Mutating a nanobody against a Photobacterium leiognathi fimbrial protein

The target is this fimbrial protein, or possibly one domain of it: MKKTSININFENCSESIESVKLKLSGNPDTIDSNTLLVNGDKYMGFSILFLTLDDEQLNLNGDAKVINFNDGKDKSITFSASLNQTTLDVSEGAFSARATFEVEYQ

The starting binder is a 125-residue nanobody: QVQLVESGGGSVQAGGSLRLSCAASGSTIPIKIWGWFRQAPGKEREGVAALDAFFGTTYYADSVKGRFTVSLDNAKNTVYLQMNSLKPEDTALYYCAANTRMAKGPLRESAYDYWGQGTQVTVSA

Here is the predicted structure of the unmutated complex.
């Protein structure tokens, strides 16, 4: 499966802050409820799985997870999304999905 | 609920080969990672090999690299561990492990929610 990176930059952040707690919220998939439901003309047979850089699953609507800022000067975090097959056959076509990301500075 | 059943353990002389199998049942979603662990008497259980079925990556402990090969038959929902050039120090109870979630550290026990009962491998000098 291919991964898509999601980068969040934090501006005007205190230099003493080194990490955030990240919580994901959204409509859960009907088959794999820890992953994000995609909306299409019908059930698509896949969902969106979010992962840390270490490929650890970020559960939808689960406990917040501590994410360290990326190496370097910028205060930023990176995580990823991947299509997650939930049925043997998947549908083609347009789809959309919506998730809310909440962060708490550490 | 995922159930895992190992088979293929037994006794072999040093230098020999064995192939372990682990069949999974009861999962409503695909297994994303598979692991093989072993525990020798008086030692902690250690990760031996793992297969990330989601991204297609294999992992091996240094002590078995080049001798053991992990593989997967998706149609049978079965993971295998081919063990070649076996040594007496490979003697252990071998466990199959699996998860339907991604977790970091595929050779760590914490990556796995589901475990088999284990199959004994004995390698005589």
């Amino acid at each position: 499966m291919k991964k898509t990176s999601i980068n969040i930059n934090f501006e005007n952040c205190s230099e003493s802050i080194e990490s955030v707690k990240l919580k994901l919220s959204g409509n859960p998939d009907t088959i794999d409820s820890n992953t994000l439901l995609v909306n299409g003309d019908k059930y698509m047979g896949f969902s969106i799985l979010f992962l840390t850089l270490d490929d650890e699953q970020l559960n939808l609507n689960g406990d917040a997870k501590v994410i360290n800022f990326n190496d370097g000067k910028d205060k930023s975090i990176t995580f990823s999304a991947s299509l997650n097959q939930t049925t043997l056959d998947v549908s083609e076509g347009a789809f959309s999905a919506r998730a809310t990301f909440e962060v708490e500075y550490q | 609920q995922v159930q895992l059943v190992e088979s293929g353990g037994g006794s072999v002389q040093a230098g020999g080969s064995l192939r372990l199998s682990c069949a999974a049942s009861g999962s409503t979603i695909p297994i994303k990672i598979w692991g093989w662990f072993r525990q020798a008497p008086g030692k902690e259980r250690e990760g031996v090999a793992a297969l990330d079925a989601f991204f297609g990556t294999t992992y091996y402990a240094d002590s078995v690299k080049g001798r053991f090969t992990v593989s997967l038959d998706n149609a049978k929902n079965t993971v295998y561990l081919q063990m070649n050039s076996l040594k007496p120090e490979d003697t252990a109870l071998y466990y199959c492990a699996a998860n339907t979630r991604m977790a970091k550290g595929p050779l760590r026990e914490s990556a796995y929610d589901y475990w088999g009962q284990g199959t004994q491998v004995t390698v005589s000098a």

Numbering runs sequentially along each chain, not by an antibody scheme. On the target, the starting site combines strand residues L49, L51, S82 and N84 with loop residues M1, K3, I31, D32, D54, D55 and Q57. The binder's CDR1 sits by the target's I31 and D32, its CDR2 by M1 and the strands, and its CDR3 along the acidic loop from D54 to Q57.

Every structure and effect here is computed, not measured. All mutations are in the binder, and each variant is built on and compared with the working design, meaning the best so far.

Once F54→M is introduced in CDR2, the predicted interaction strengthens. Phenylalanine packs against the target's M1, L49 and S82, with a backbone hydrogen bond to M1, while methionine keeps only L49 in this model. The binder's F55 trades the target's D55 for S82, and the binder's D52 comes close to the like-charged target D55. These contacts don't explain the gain, though a flexible side chain may settle more easily here. M54 joins the working design.

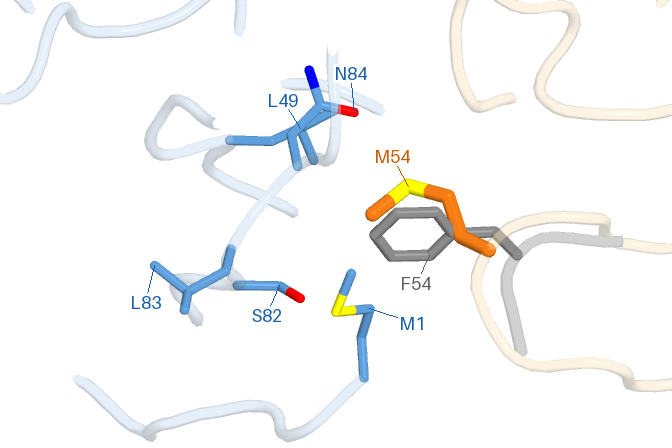
F54→M beside target M1, L49 and S82, with the old side chain gray, the new one orange and target residues blue. Each close-up shows one of several predicted models, with close polar atoms joined by dashes; the text goes by what most predictions agree on, which may be fewer bonds.

Model output for K32→R in CDR1: greatly impaired binding, with no reliable pose. The lysine forms a salt bridge with the target's D32 and rests against L49. Arginine keeps the charge, so the trouble may be its broader tip. K32 stays.

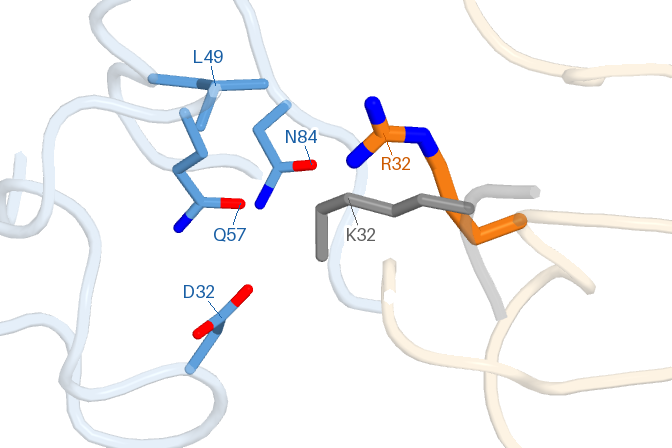
K32→R with target D32, L49, Q57 and N84.

As a result of I29→F in CDR1 and F55→L in CDR2, predicted affinity drops sharply. I29 lies against the target's D32, and F55 covers the target's M1, K3, L51 and S82. One mutation adds bulk and the other removes a broad ring. The model can't place the variant convincingly, either change could be responsible, and neither is kept.

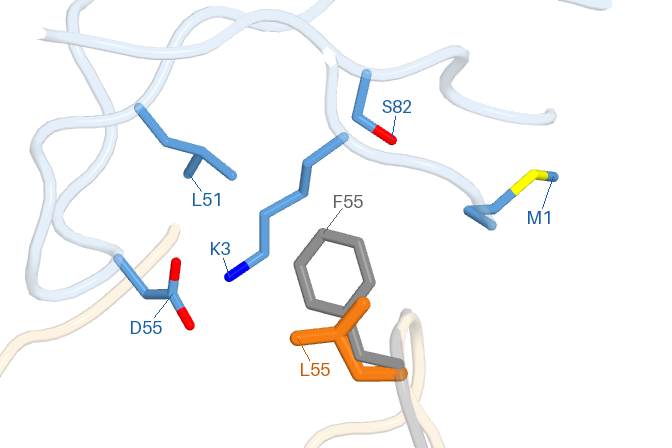
F55→L overlaid on the earlier pose, near target M1, K3, L51 and S82.

If I had to sum up A103→S plus K104→N in CDR3 in a word, the prediction would be neutral. A103 only grazes the target's D55 and E56, and serine makes no consistent contact. K104 lies against the target's D54 and E56, while asparagine keeps just E56. This edge seems tolerant in the current pose, and the working design is unchanged.

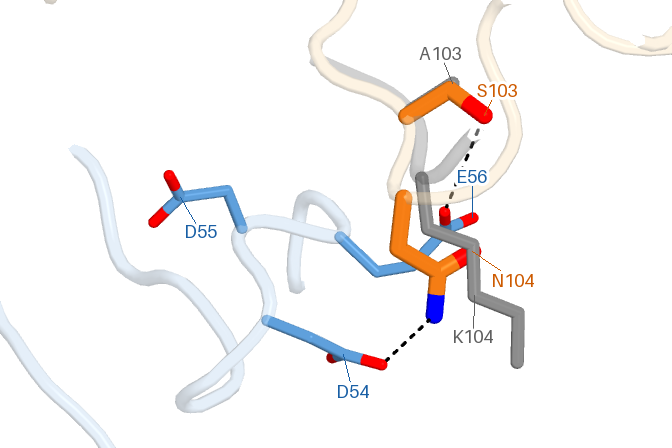
A103→S and K104→N beside target D54, D55 and E56.

So, the K32→V plus F55→Y variant versus the working design: the variant is predicted to bind far more weakly, and its pose is uncertain. Valine cannot form lysine's salt bridge to the target's D32, and tyrosine brings a hydroxyl to the ring that sits on the target's M1, K3, L51 and S82. I can't separate the effects, and both are dropped.

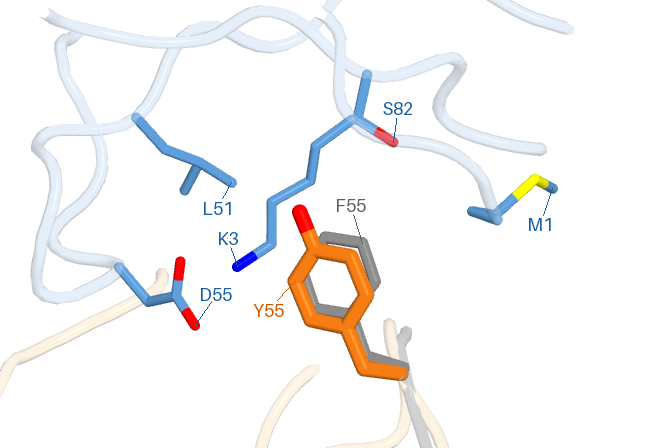
F55→Y overlaid on the earlier pose, near target M1, K3, L51 and S82.

Once M102→W and A103→Y are introduced in CDR3, the modelled interaction strengthens. Methionine touches the target's L51, D55 and Q57 and hydrogen-bonds to Q57 through the backbone. Tryptophan gives up Q57 but spans L49, L51 and D55, plausibly a good match of a large ring to two leucines. Y103 has no lasting target contact, where alanine had a marginal one.

CDR1 shifts too. The binder's I29 moves from the target's D32 to T86, and the binder's P30 gains Q85 and T87. The binder's K32 loses both L49 and its salt bridge, so that bridge is evidently dispensable in this pose. Both mutations carry forward, with the credit belonging to the pair.

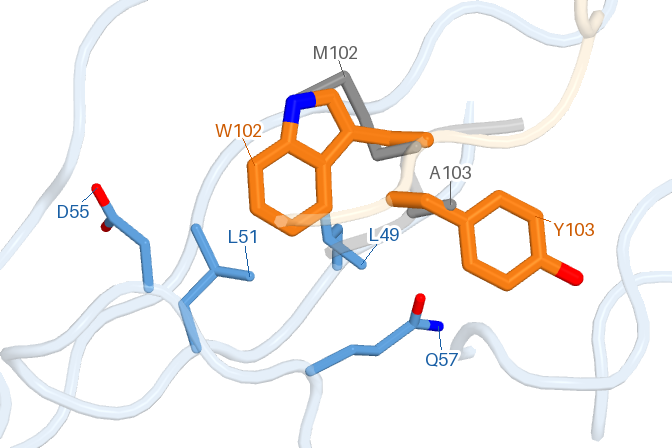
M102→W and A103→Y near target L49, L51, D55 and Q57, with the old binder overlaid on the new pose.

Model output for P30→D in CDR1: severely impaired binding and no trustworthy pose. Proline now nestles against the target's Q85, T87 and L88. Aspartate replaces a compact nonpolar ring with a charge and frees the backbone, either of which could spoil that fit. P30 stays.

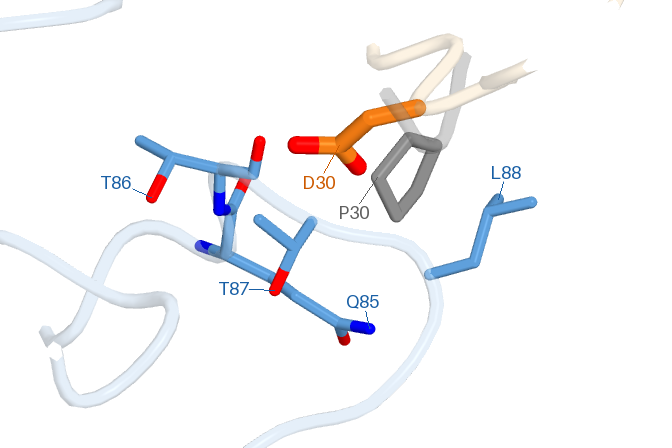
P30→D overlaid on the earlier pose, beside target Q85, T86, T87 and L88.

As a result of R101→N in CDR3, predicted affinity decreases. The arginine, which began against the target's Q57, now forms a salt bridge with the target's D32. The shorter, neutral asparagine hardly reaches D32, so losing the bridge with little in its place probably accounts for the cost. The mutation is dropped.

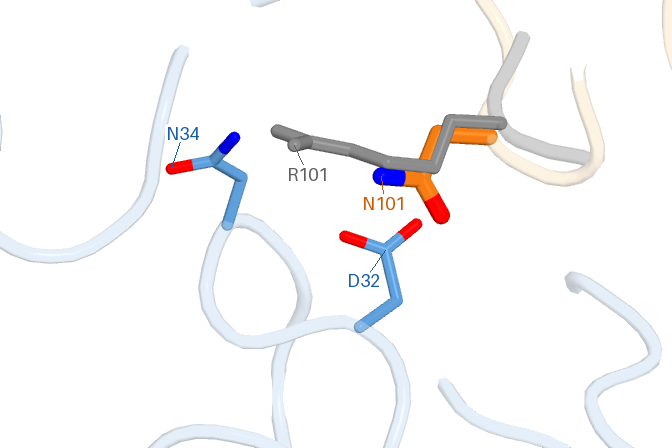
R101→N with target D32 and N34.

Summing up T28→S in CDR1 in a word, the model says neutral. Both residues just brush the target's T86, T87 and L88, so threonine's extra methyl seems to add little. The working design keeps T28.

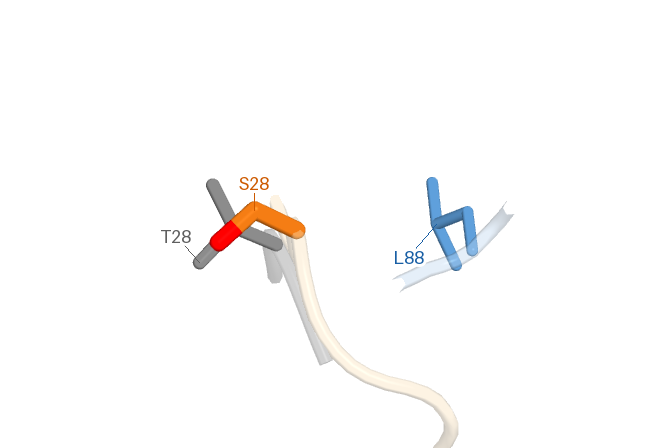
T28→S beside target L88.

So, the P30→R variant versus the working design: predicted binding is much weaker, with no dependable pose. A long positive side chain does no better than aspartate at replacing proline against the target's Q85, T87 and L88. That suggests shape or rigidity matters more than the sign of the charge, and P30 remains.

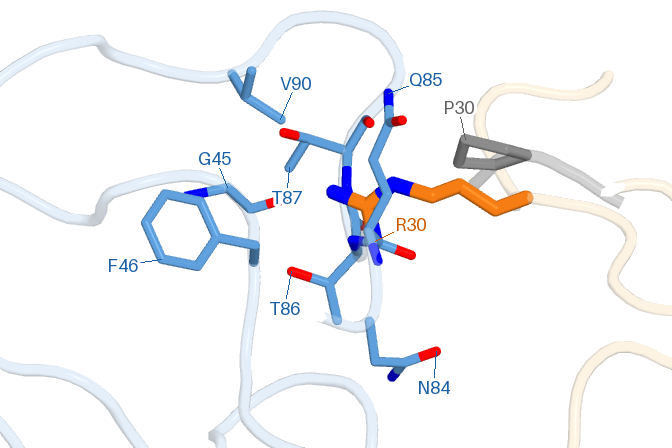
P30→R overlaid on the earlier pose, among target G45, F46, N84 to T87 and V90.

Once P30→E and R101→T are introduced, the predicted interaction weakens drastically and the model finds no clear placement. The pair removes both proline's packing on the target's Q85, T87 and L88 and arginine's bridge to the target's D32. The other charged replacements make position 30 my suspect, but this variant doesn't isolate it. Neither mutation is kept.

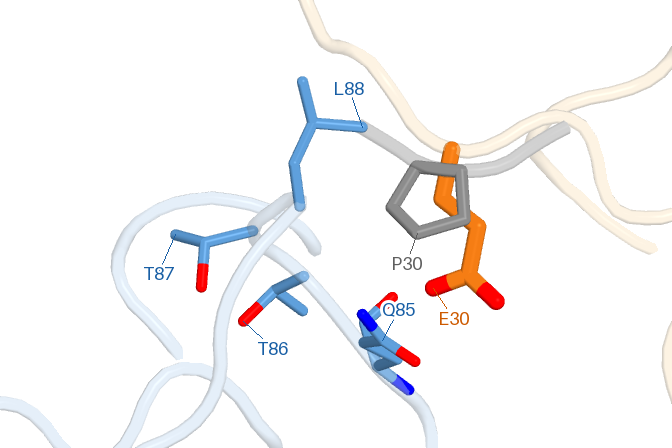
P30→E overlaid on the earlier pose, beside target Q85, T86, T87 and L88.

Model output for W102→N: heavily impaired binding. Asparagine leaves the target's L49, L51 and D55 and hydrogen-bonds to the target's N34, while the binder's Y103 moves onto the vacated patch. The binder's M54 loses its packing on the target's M1, regained by this stage, and the binder's K104 loses its hydrogen bond to the target's D54 backbone and its contact with D55. Tryptophan thus appears to both cover the leucines and hold its neighbors in position. It stays.

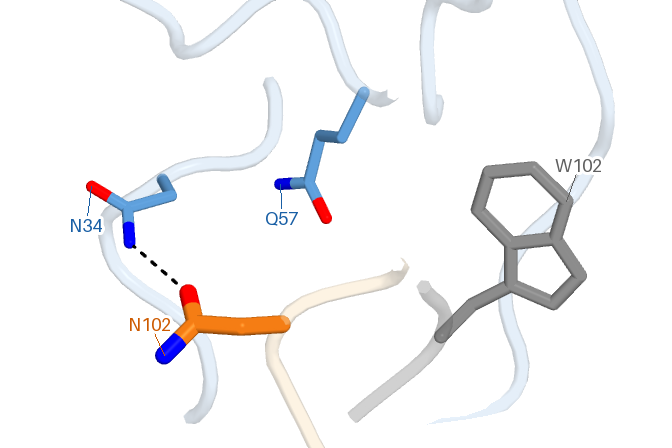
W102→N near target N34 and Q57, with the old binder overlaid on the new pose.

As a result of P30→D with K104→Y, computed affinity falls steeply, leaving no credible pose. K104 now lies along the target's D54, D55 and E56, with that backbone hydrogen bond and a salt bridge to E56, which tyrosine cannot form. But P30→D is very damaging alone, so this says little about position 104. Both are discarded.

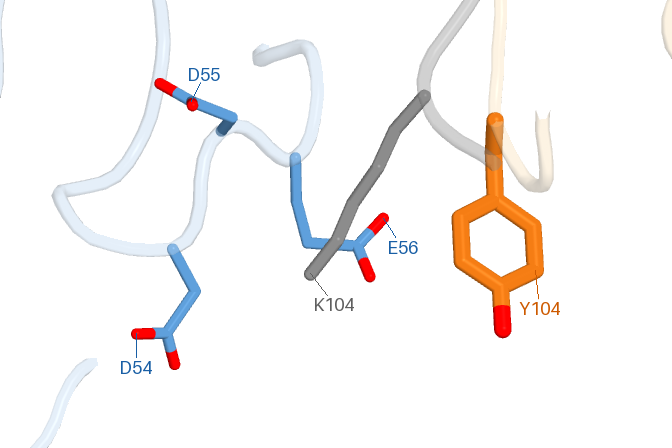
K104→Y overlaid on the earlier pose, beside target D54, D55 and E56.

In a word, M54→D with W102→H is predicted to be worse, and by a wide margin. M54 packs on the target's M1, L49 and N84 and again has the backbone hydrogen bond to M1, while W102 covers L49, L51 and D55. Both replacements are smaller and more polar, which probably suits the leucine patch poorly. No pose is well supported, the blame can't be divided, and neither is kept.

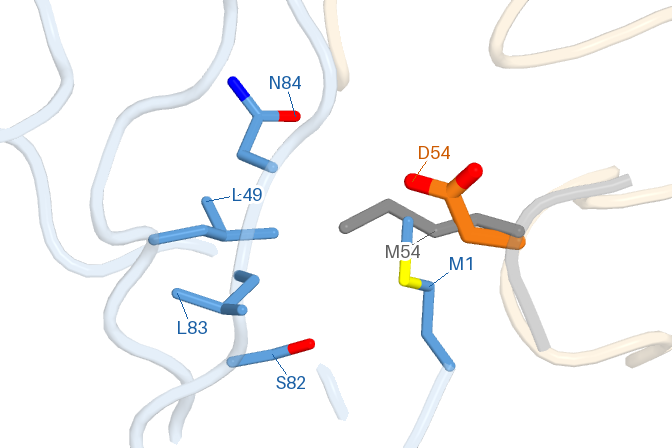
M54→D near target M1, L49, S82 and N84.

So, the W102→M plus K104→L variant versus the working design: expected binding is far weaker, and the placement is unreliable. Methionine, though it served at 102 earlier, lacks tryptophan's broad face for the target's L49 and L51. Leucine offers no charge to the target's E56 and its acidic neighbors. Either could matter, and W102 and K104 stay.

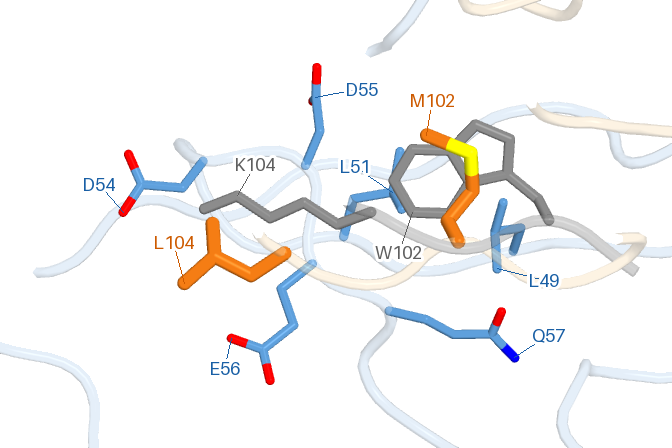
W102→M and K104→L with target L49, L51 and D54 to Q57.

Once N99→R and R101→T are introduced in CDR3, the predicted interaction strengthens. Neither residue at 99 makes sustained target contact. Threonine gives up arginine's salt bridge but still packs against the target's D32, which asparagine scarcely managed. The binder's W102 gains a hydrogen bond to the target's D55 backbone, while the binder's K32 loses one to N84 and M54 stops packing on M1. R99 might preserve useful positive charge or reshape the loop, but neither mutation is isolated. Both carry forward.

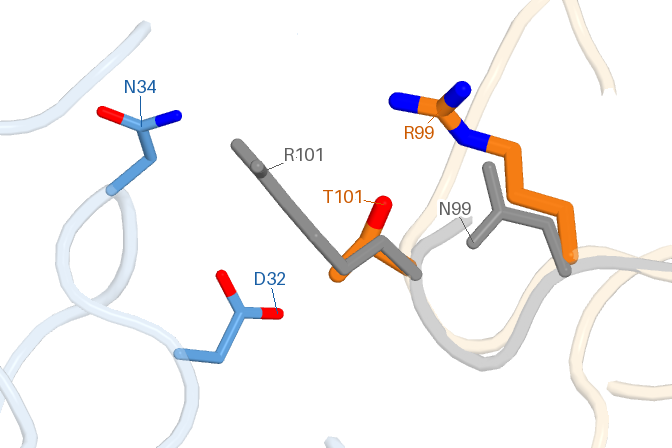
N99→R and R101→T with target D32 and N34.

That makes F54→M, N99→R, R101→T, M102→W and A103→Y the best combination, with a confidently modelled interface and much better predicted binding than the start.

Its sequence is: QVQLVESGGGSVQAGGSLRLSCAASGSTIPIKIWGWFRQAPGKEREGVAALDAMFGTTYYADSVKGRFTVSLDNAKNTVYLQMNSLKPEDTALYYCAARTTWYKGPLRESAYDYWGQGTQVTVSA

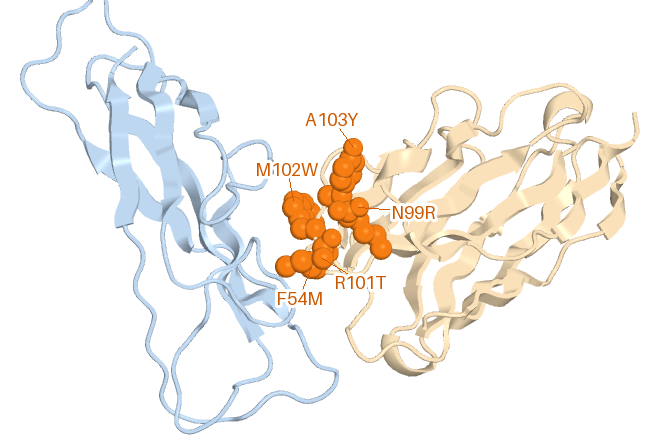
The whole final complex, with the target pale blue, the binder pale orange and side chains that differ from the start as orange spheres.

For this target, the predictions favor nonpolar cover over L49 and L51. That means a large aromatic at binder position 102, methionine at 54 and phenylalanine at 55, which also reaches the target's M1, K3 and S82. They favor proline at 30 against the target's Q85, T87 and L88, beside I29 on the target's I31 and T86. Lysine is the best-supported choice at 32, where it ends up hydrogen-bonded to the target's Q85 backbone. Lysine at 104 suits the target's acidic D54 to E56 stretch, though it is never changed alone. Position 101 appears to need contact with the target's D32, from arginine or from threonine accompanied by R99, while 28 tolerates serine.

What the predictions disfavor most clearly is a charged residue at 30, arginine at 32 and a small polar residue at 102. Replacing F55 or putting an acid at 54 also looks risky, but that evidence comes only from paired mutations.